Refining a minibinder against a CENP-V/GFA domain protein

The surface that the binder covers is made of several beta strands and the loops around them, with a mix of hydrophobic, polar and charged side chains. It belongs to a CENP-V/GFA domain-containing protein from Legionellales. The binder is a helical miniprotein of 76 residues.

Target sequence: MYTLKGACHCGNIKLEFNTPKSPQALWLRKCSCSFCHKQGNINVADPEGFLIIKIENKENTFFYQMGHKTSDRLFCGTCGVYIGGLMTYEGKSVCVLNANTLDTDNNLSMPTEINVSAQTPEERILGRMSRWMPFEIV

Starting binder sequence: GMEERLAEVARRVFDDPRAALDMLRELTEDLRAAGHGELADFFERSIEEMAENAGDPIARKRIFWRMYRAYRDAVQ

Predicted complex (target, then binder):
Amino acid sequence: MYTLKGACHCGNIKLEFNTPKSPQALWLRKCSCSFCHKQGNINVADPEGFLIIKIENKENTFFYQMGHKTSDRLFCGTCGVYIGGLMTYEGKSVCVLNANTLDTDNNLSMPTEINVSAQTPEERILGRMSRWMPFEIV
Amino acid sequence: GMEERLAEVARRVFDDPRAALDMLRELTEDLRAAGHGELADFFERSIEEMAENAGDPIARKRIFWRMYRAYRDAVQ
């Protein structure tokens, strides 16, 4: 069992990524979509894991909605750091974490480039439901 | 050890809830035999809650990770 810790820059949002996988076994993904390209983020999730998002001041959060209405991108409203993507589909909520928010001493794997442009919207949603992870905001 | 067994439960709690519950029941018996009676009592209640949520794999994961945090706190 592994617990990877992280935060935004100012500390308002703290992260606890829990997984049965070693850090080197986690699949880090660099998505070529327009949002991820502009952000420079690295995506990580483990469907066998669990993310805890601790927010000290919830008023200092910012959610950017993509044009598809079910997916929100969470940012710290104070320091502007991108935290991750949240999605609810058929009453089930899953997330992907920006791996750049994790502490740098975790020995993470090399990112793999991915391209989702050939996928339909439904294929993207179902893929997220299988690859992303459960989470809790506290 | 206990950590490896709990890691295996984490891998199964989403897709194979019956196997996950059986493993947790065995772990609970071993915790009690090792003198962790209060933790074992909490595990028994959590197993009942997890079984009541058989149709909700996300709820089962939340319950499991709460159990793991209680285990980690008790053995440190």
């Amino acid at each position: 069992m592994y617990t990877l810790k992280g935060a935004c820059h100012c500390g308002n949002i703290k992260l606890e990524f829990n997984t049965p996988k070693s850090p080197q076994a986690l699949w880090l993904r660099k998505c070529s979509c327009s949002f991820c390209h502009k952000q420079g983020n690295i995506n990580v999730a483990d469907p066998e894991g669990f993310l805890i998002i601790k927010i000290e001041n919830k008023e200092n959060t910012f959610f950017y909605q993509m044009g598809h209405k079910t997916s929100d991108r969470l940012f710290c409203g104070t320091c502007g750091v991108y935290i991750g993507g949240l999605m609810t589909y058929e009453g089930k909520s899953v997330c992907v974490l920006n791996a750049n928010t994790l502490d740098t001493d975790n020995n993470l794997s090399m990112p793999t480039e991915i391209n989702v442009s050939a996928q339909t919207p439904e294929e993207r949603i179902l893929g997220r439901m299988s690859r992303w992870m459960p989470f809790e905001i506290v | 050890g206990m950590e490896e067994r709990l890691a295996e439960v984490a891998r199964r709690v989403f897709d194979d809830p019956r196997a996950a519950l059986d493993m947790l029941r065995e772990l609970t018996e071993d915790l009690r035999a090792a003198g962790h009676g209060e933790l074992a009592d909490f595990f028994e209640r959590s197993i009942e809650e997890m079984a009541e949520n058989a149709g909700d794999p996300i709820a089962r994961k939340r319950i499991f990770w709460r159990m793991y945090r209680a285990y980690r706190d008790a053995v440190q």

All structures and outcomes here are computed rather than measured, with each swap judged by how a structure prediction model rates the interface. Every round alters the current lead, the best design so far, and only a swap that improves on it is carried forward.

Round 1 makes the swap I58Y in helix 4 of the binder, and predicted binding is about the same. Tyrosine offers a ring and a hydroxyl in place of a branched hydrocarbon, but neither design has a reliable placement on the target. The starting design remains the current lead.

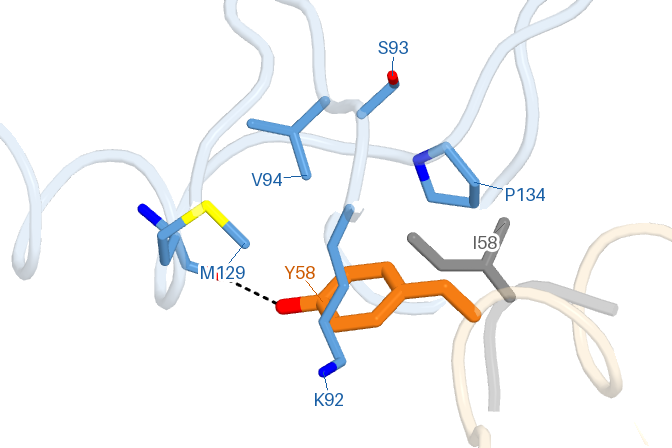
I58Y, with the old side chain in gray, the new one in orange, and target Lys92, Ser93, Val94, Met129 and Pro134 in blue. Throughout, dashed lines are the polar contacts of just the one model drawn; some don't hold up in repeat predictions, and the text doesn't count them.

Round 2 tries R72H, also in helix 4, which underperforms in silico. A long, positive side chain becomes a shorter, mostly neutral one. With the docking uncertain before and after, contacts cannot explain the loss.

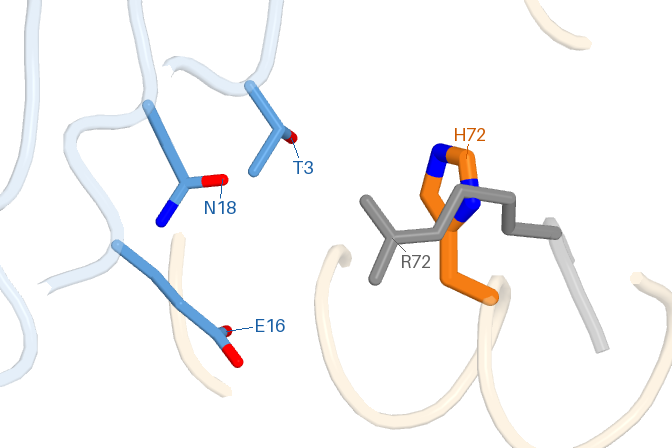
R72H beside target Thr3, Glu16 and Asn18.

In round 3, A10H in helix 1 is disfavored by the calculation. Histidine is bulkier than alanine and less inclined to form a helix, and either could matter, but there is no dependable complex to check.

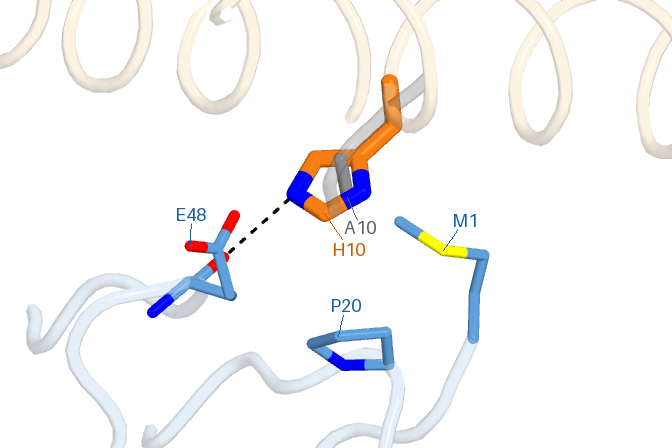
A10H with target Met1, Pro20 and Glu48.

Round 4 brings A7F to helix 1, and predicted binding is weaker. This position may also prefer a small residue, although that is a guess while the binder's placement is unresolved.

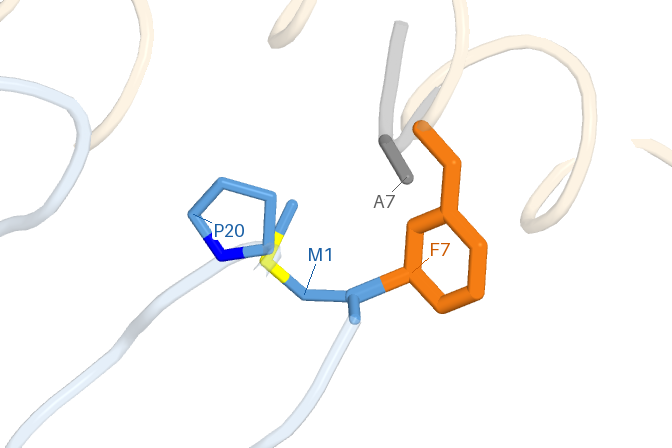
A7F alongside target Met1 and Pro20.

Round 5 tests R62K in helix 4, leaving the prediction essentially unchanged. Lysine preserves the positive charge, and neither version docks convincingly. The starting design is still the current lead.

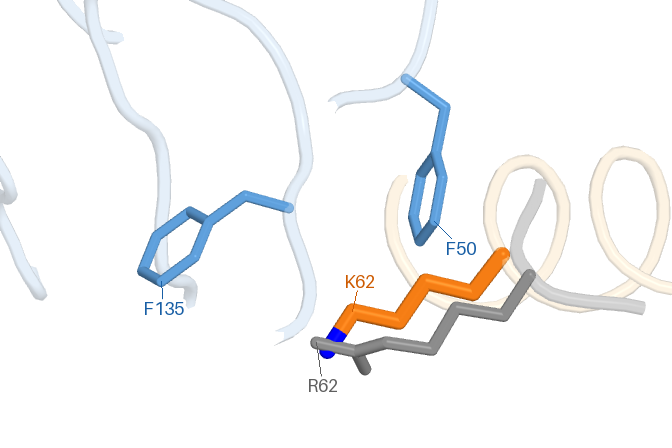
R62K with target Phe50 and Phe135.

With R69F in round 6, the modelled interface improves greatly. The binder now takes a definite position, with Phe69 of helix 4 resting against target Asn18, Phe50 and Ile52. A nonpolar ring probably suits this largely hydrophobic strand surface better than arginine, whose charge is costly to bury. This variant becomes the current lead.

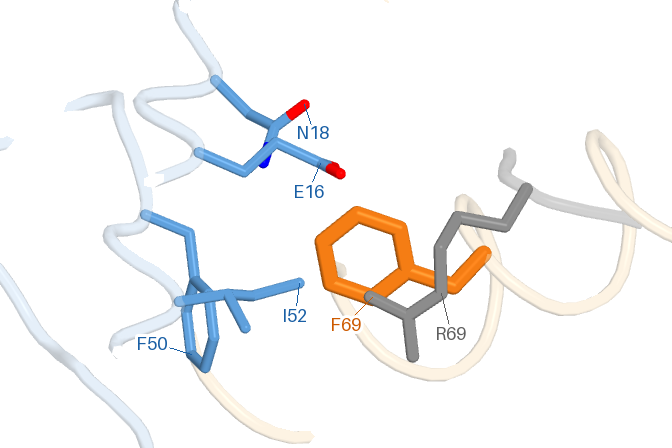
R69F near target Glu16, Asn18, Phe50 and Ile52.

Round 7 introduces Y68R, and the variant is expected to be a much weaker binder. Tyr68 in helix 4 lies against target Met1, whereas with arginine the binder has no clear placement. Aromatic rings pair well with methionine's sulfur-containing side chain, and a flexible, charged residue is likely a poor substitute.

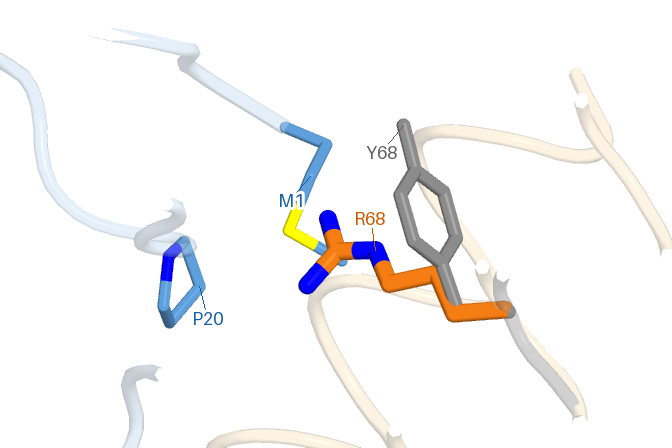
Y68R laid onto the earlier design's pose, with target Met1 and Pro20.

In round 8, R62P makes the modelled interface deteriorate sharply. Binder Arg62 hydrogen bonds to the backbone of target Phe135, while proline only grazes target Phe50 and Pro134. Elsewhere, binder Arg11 loses target Glu48, and binder Asp56 trades its close packing with target Lys92 for a salt bridge. Proline lacks a backbone amide hydrogen, so it may distort helix 4 as well as removing the bond to the target.

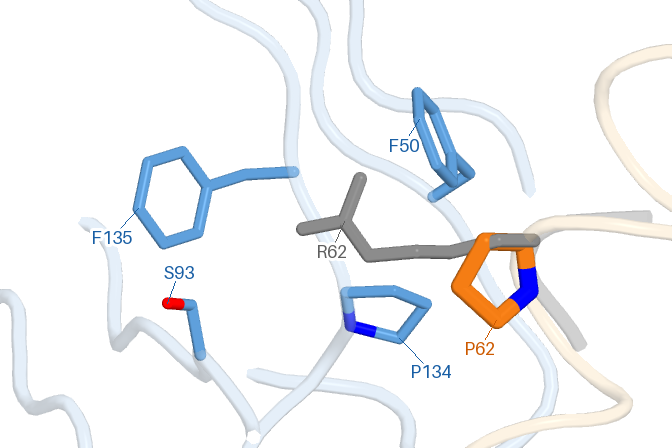
R62P among target Phe50, Ser93, Pro134 and Phe135.

Round 9 tries Y68L, which the calculation strongly disfavors. Without the tyrosine against target Met1, the docking again becomes uncertain. Since both leucine and arginine fall short, the position seems to need a broad ring, and hydrophobicity alone appears insufficient.

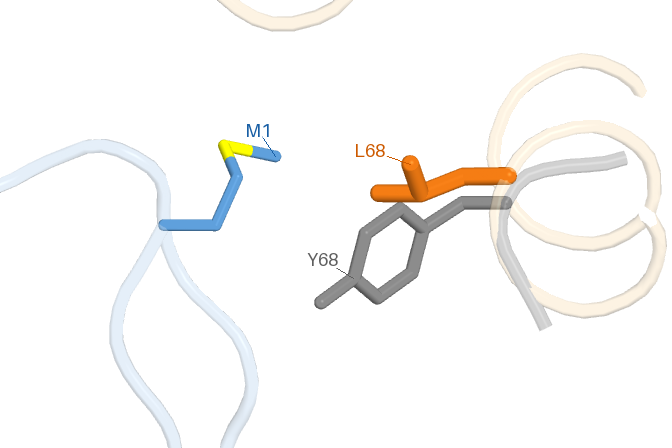
Y68L next to target Met1.

Round 10 makes the swap F69G, and predicted binding is far weaker. The ring covering target Asn18, Phe50 and Ile52 disappears, along with any reliable placement. Glycine presumably leaves that patch bare and may loosen the helix too.

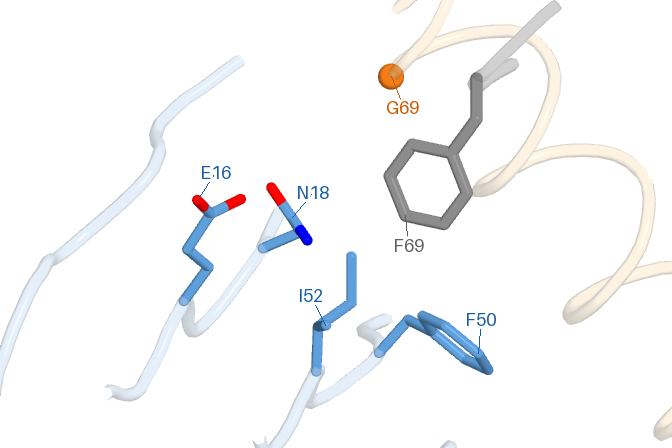
F69G with target Glu16, Asn18, Phe50 and Ile52.

In round 11, W65I underperforms in silico by a wide margin. Trp65 in helix 4 spans target Met1, Asn18, Gly49 and Phe50 and hydrogen bonds to the Gly49 backbone. With isoleucine, no trustworthy complex emerges, plausibly because it has neither the indole's wide face nor its NH donor.

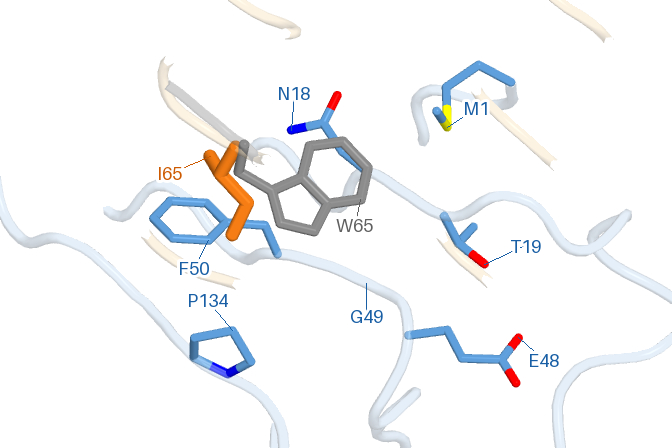
W65I laid onto the earlier design's pose, with target residues including Met1, Asn18, Gly49 and Phe50.

Round 12 tests W65V, and the modelled interface deteriorates severely. The binder's position is again ill defined. Valine is smaller still than isoleucine, supporting the inference that short, branched side chains cannot replace tryptophan's reach from target Met1 to Phe50 or its bond to Gly49.

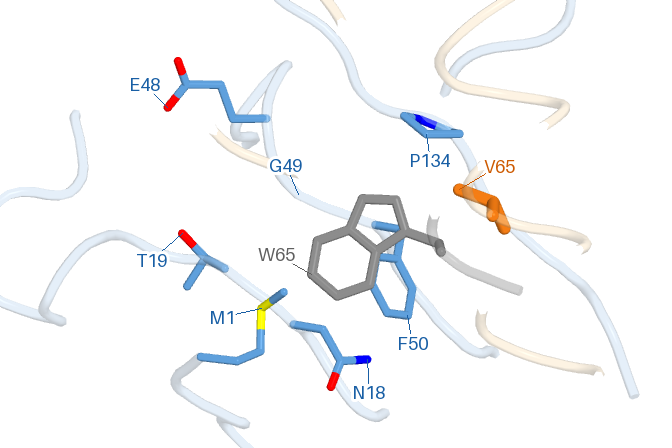
W65V amid target residues including Met1, Asn18, Gly49 and Phe50.

Round 13 places R11Y in helix 1, giving what is expected to be a far weaker binder. Arg11 touches target Pro20 and Glu48 and hydrogen bonds to the Pro20 backbone. Tyrosine meets target Pro20 and Lys21, but gives up the bond and the acidic neighbor, both of which likely suit arginine. New contacts from binder Phe64 to target Met1 and from binder Trp65 to target Thr19 do not compensate. The current lead still carries only R69F.

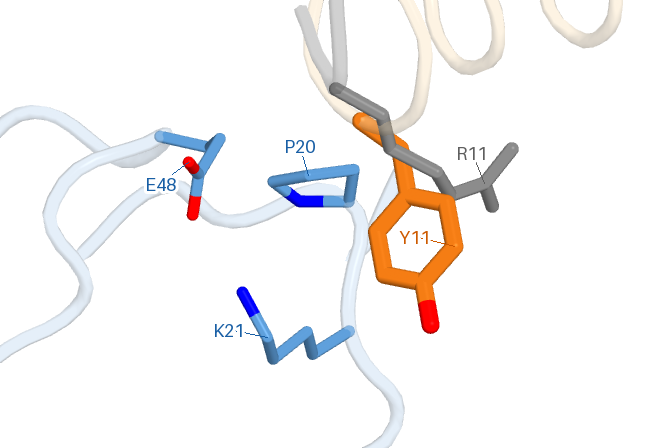
R11Y beside target Pro20, Lys21 and Glu48.

Round 14 applies I58Y to the current lead, and predicted binding is stronger. Ile58 contacts target Lys92, Val94 and Met129, whereas tyrosine lies along Lys92 and Ser93 and hydrogen bonds to the Ser93 backbone. Binder Phe64 also gains target Met1, while binder Asp56 no longer nestles against target Lys92. The new bond to the strand may account for the gain. The same swap made no real difference in round 1, which suggests that it helps only once Phe69 has settled the binder in place. The current lead is now I58Y/R69F.

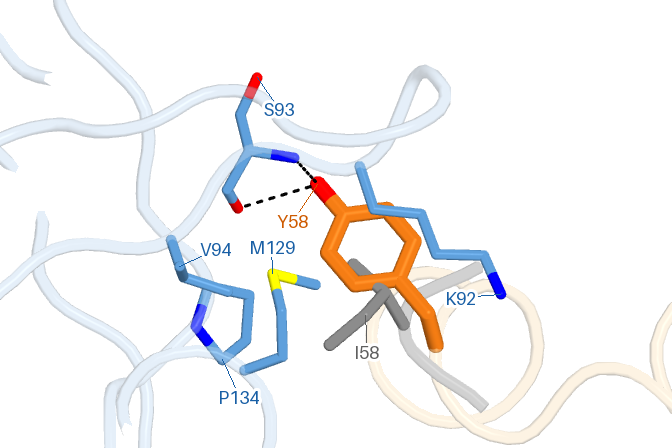
I58Y with target Lys92, Ser93, Val94, Met129 and Pro134.

In round 15, F69V is heavily disfavored by the calculation. Valine keeps target Ile52 but misses Asn18 and Phe50, probably because it is too short. The binder also seems to shift: its Tyr58 leaves target Ser93 for Met129, its Ala7 loses target Pro20, and its Trp65 picks up target Thr19 and Pro20.

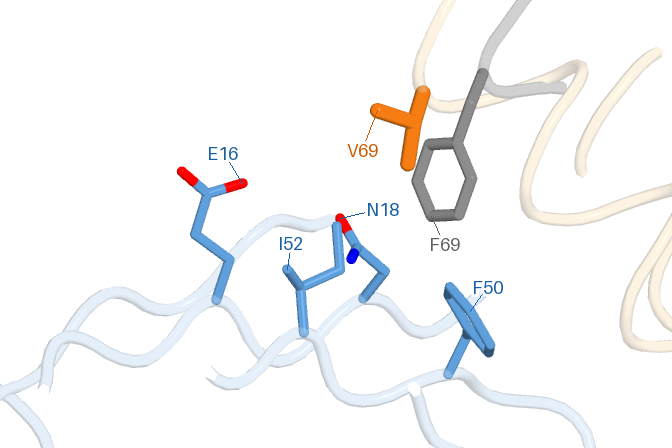
F69V near target Glu16, Asn18, Phe50 and Ile52.

Round 16 tries F69L, and predicted binding is much weaker. Leucine retains target Phe50 and Ile52 but not Asn18. Binder Tyr58 moves from target Ser93 to Val94 and Met129, bonding to the Met129 backbone instead. Together with arginine, glycine and valine, this result points to the size and flat shape of phenylalanine as what position 69 needs.

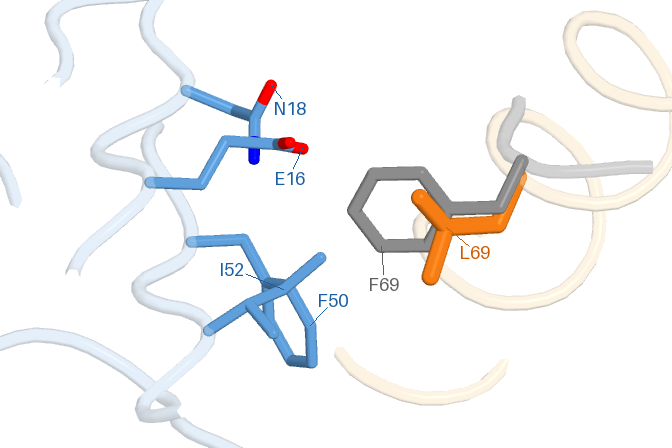
F69L alongside target Glu16, Asn18, Phe50 and Ile52.

Round 17 makes the swap F14V in helix 1, which outperforms the current lead in silico. Neither residue makes lasting contact with the target, so contacts do not explain the gain, though altered packing within the binder is possible. The swap is kept.

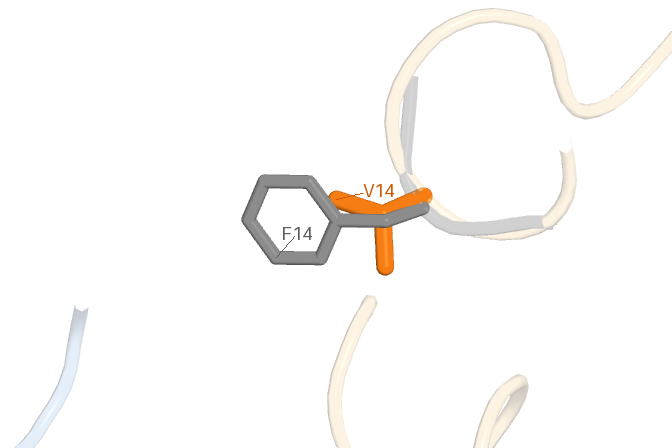
F14V, with no target residue close enough to be drawn.

The best design overall is F14V/I58Y/R69F, which has a confidently modelled interface and is expected to be a far stronger binder than the starting design.

Final binder sequence: GMEERLAEVARRVVDDPRAALDMLRELTEDLRAAGHGELADFFERSIEEMAENAGDPYARKRIFWRMYFAYRDAVQ

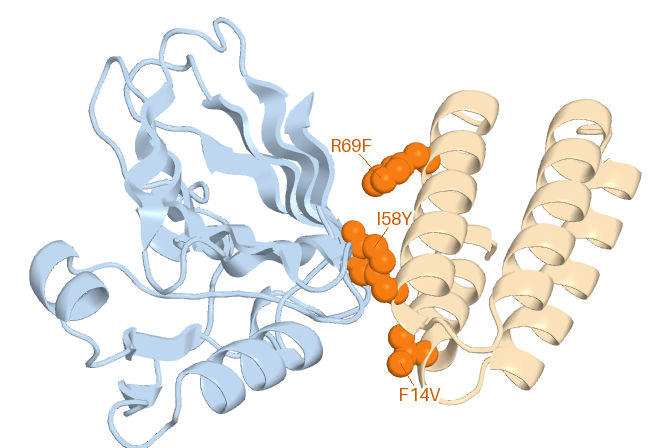
The whole final complex, with the target in pale blue, the binder in pale orange and the F14V/I58Y/R69F side chains as orange spheres.

For this target, the predictions favor an aromatic face on binder helix 4. Phe69 covers target Asn18, Phe50 and Ile52, Trp65 stretches from target Met1 to Phe50 while bonding to the Gly49 backbone, and Tyr68 and Phe64 meet target Met1. With that core in place, tyrosine is preferred at binder position 58, where it bonds to the backbone of target Ser93.

Around the core, the modelled complex uses charged side chains. Binder Arg11 bonds to the backbone of target Pro20 and touches Glu48, and binder Arg72 forms a salt bridge with target Glu16 and a hydrogen bond with Asn18. Binder Asp56 pairs with target Lys92, and binder Lys61 bonds to the backbone of target Pro47, though neither was varied. In helix 1, the calculation favors valine over phenylalanine at position 14 and small alanines at 7 and 10, which sit against target Pro20. The swaps at 7, 10 and 72 were tested only before the binder had a clear placement, so those preferences are less certain.

The predictions argue most strongly against replacing the binder's rings at 65, 68 and 69 with nonaromatic residues, even hydrophobic ones, putting proline at 62, or trading Arg11 for tyrosine.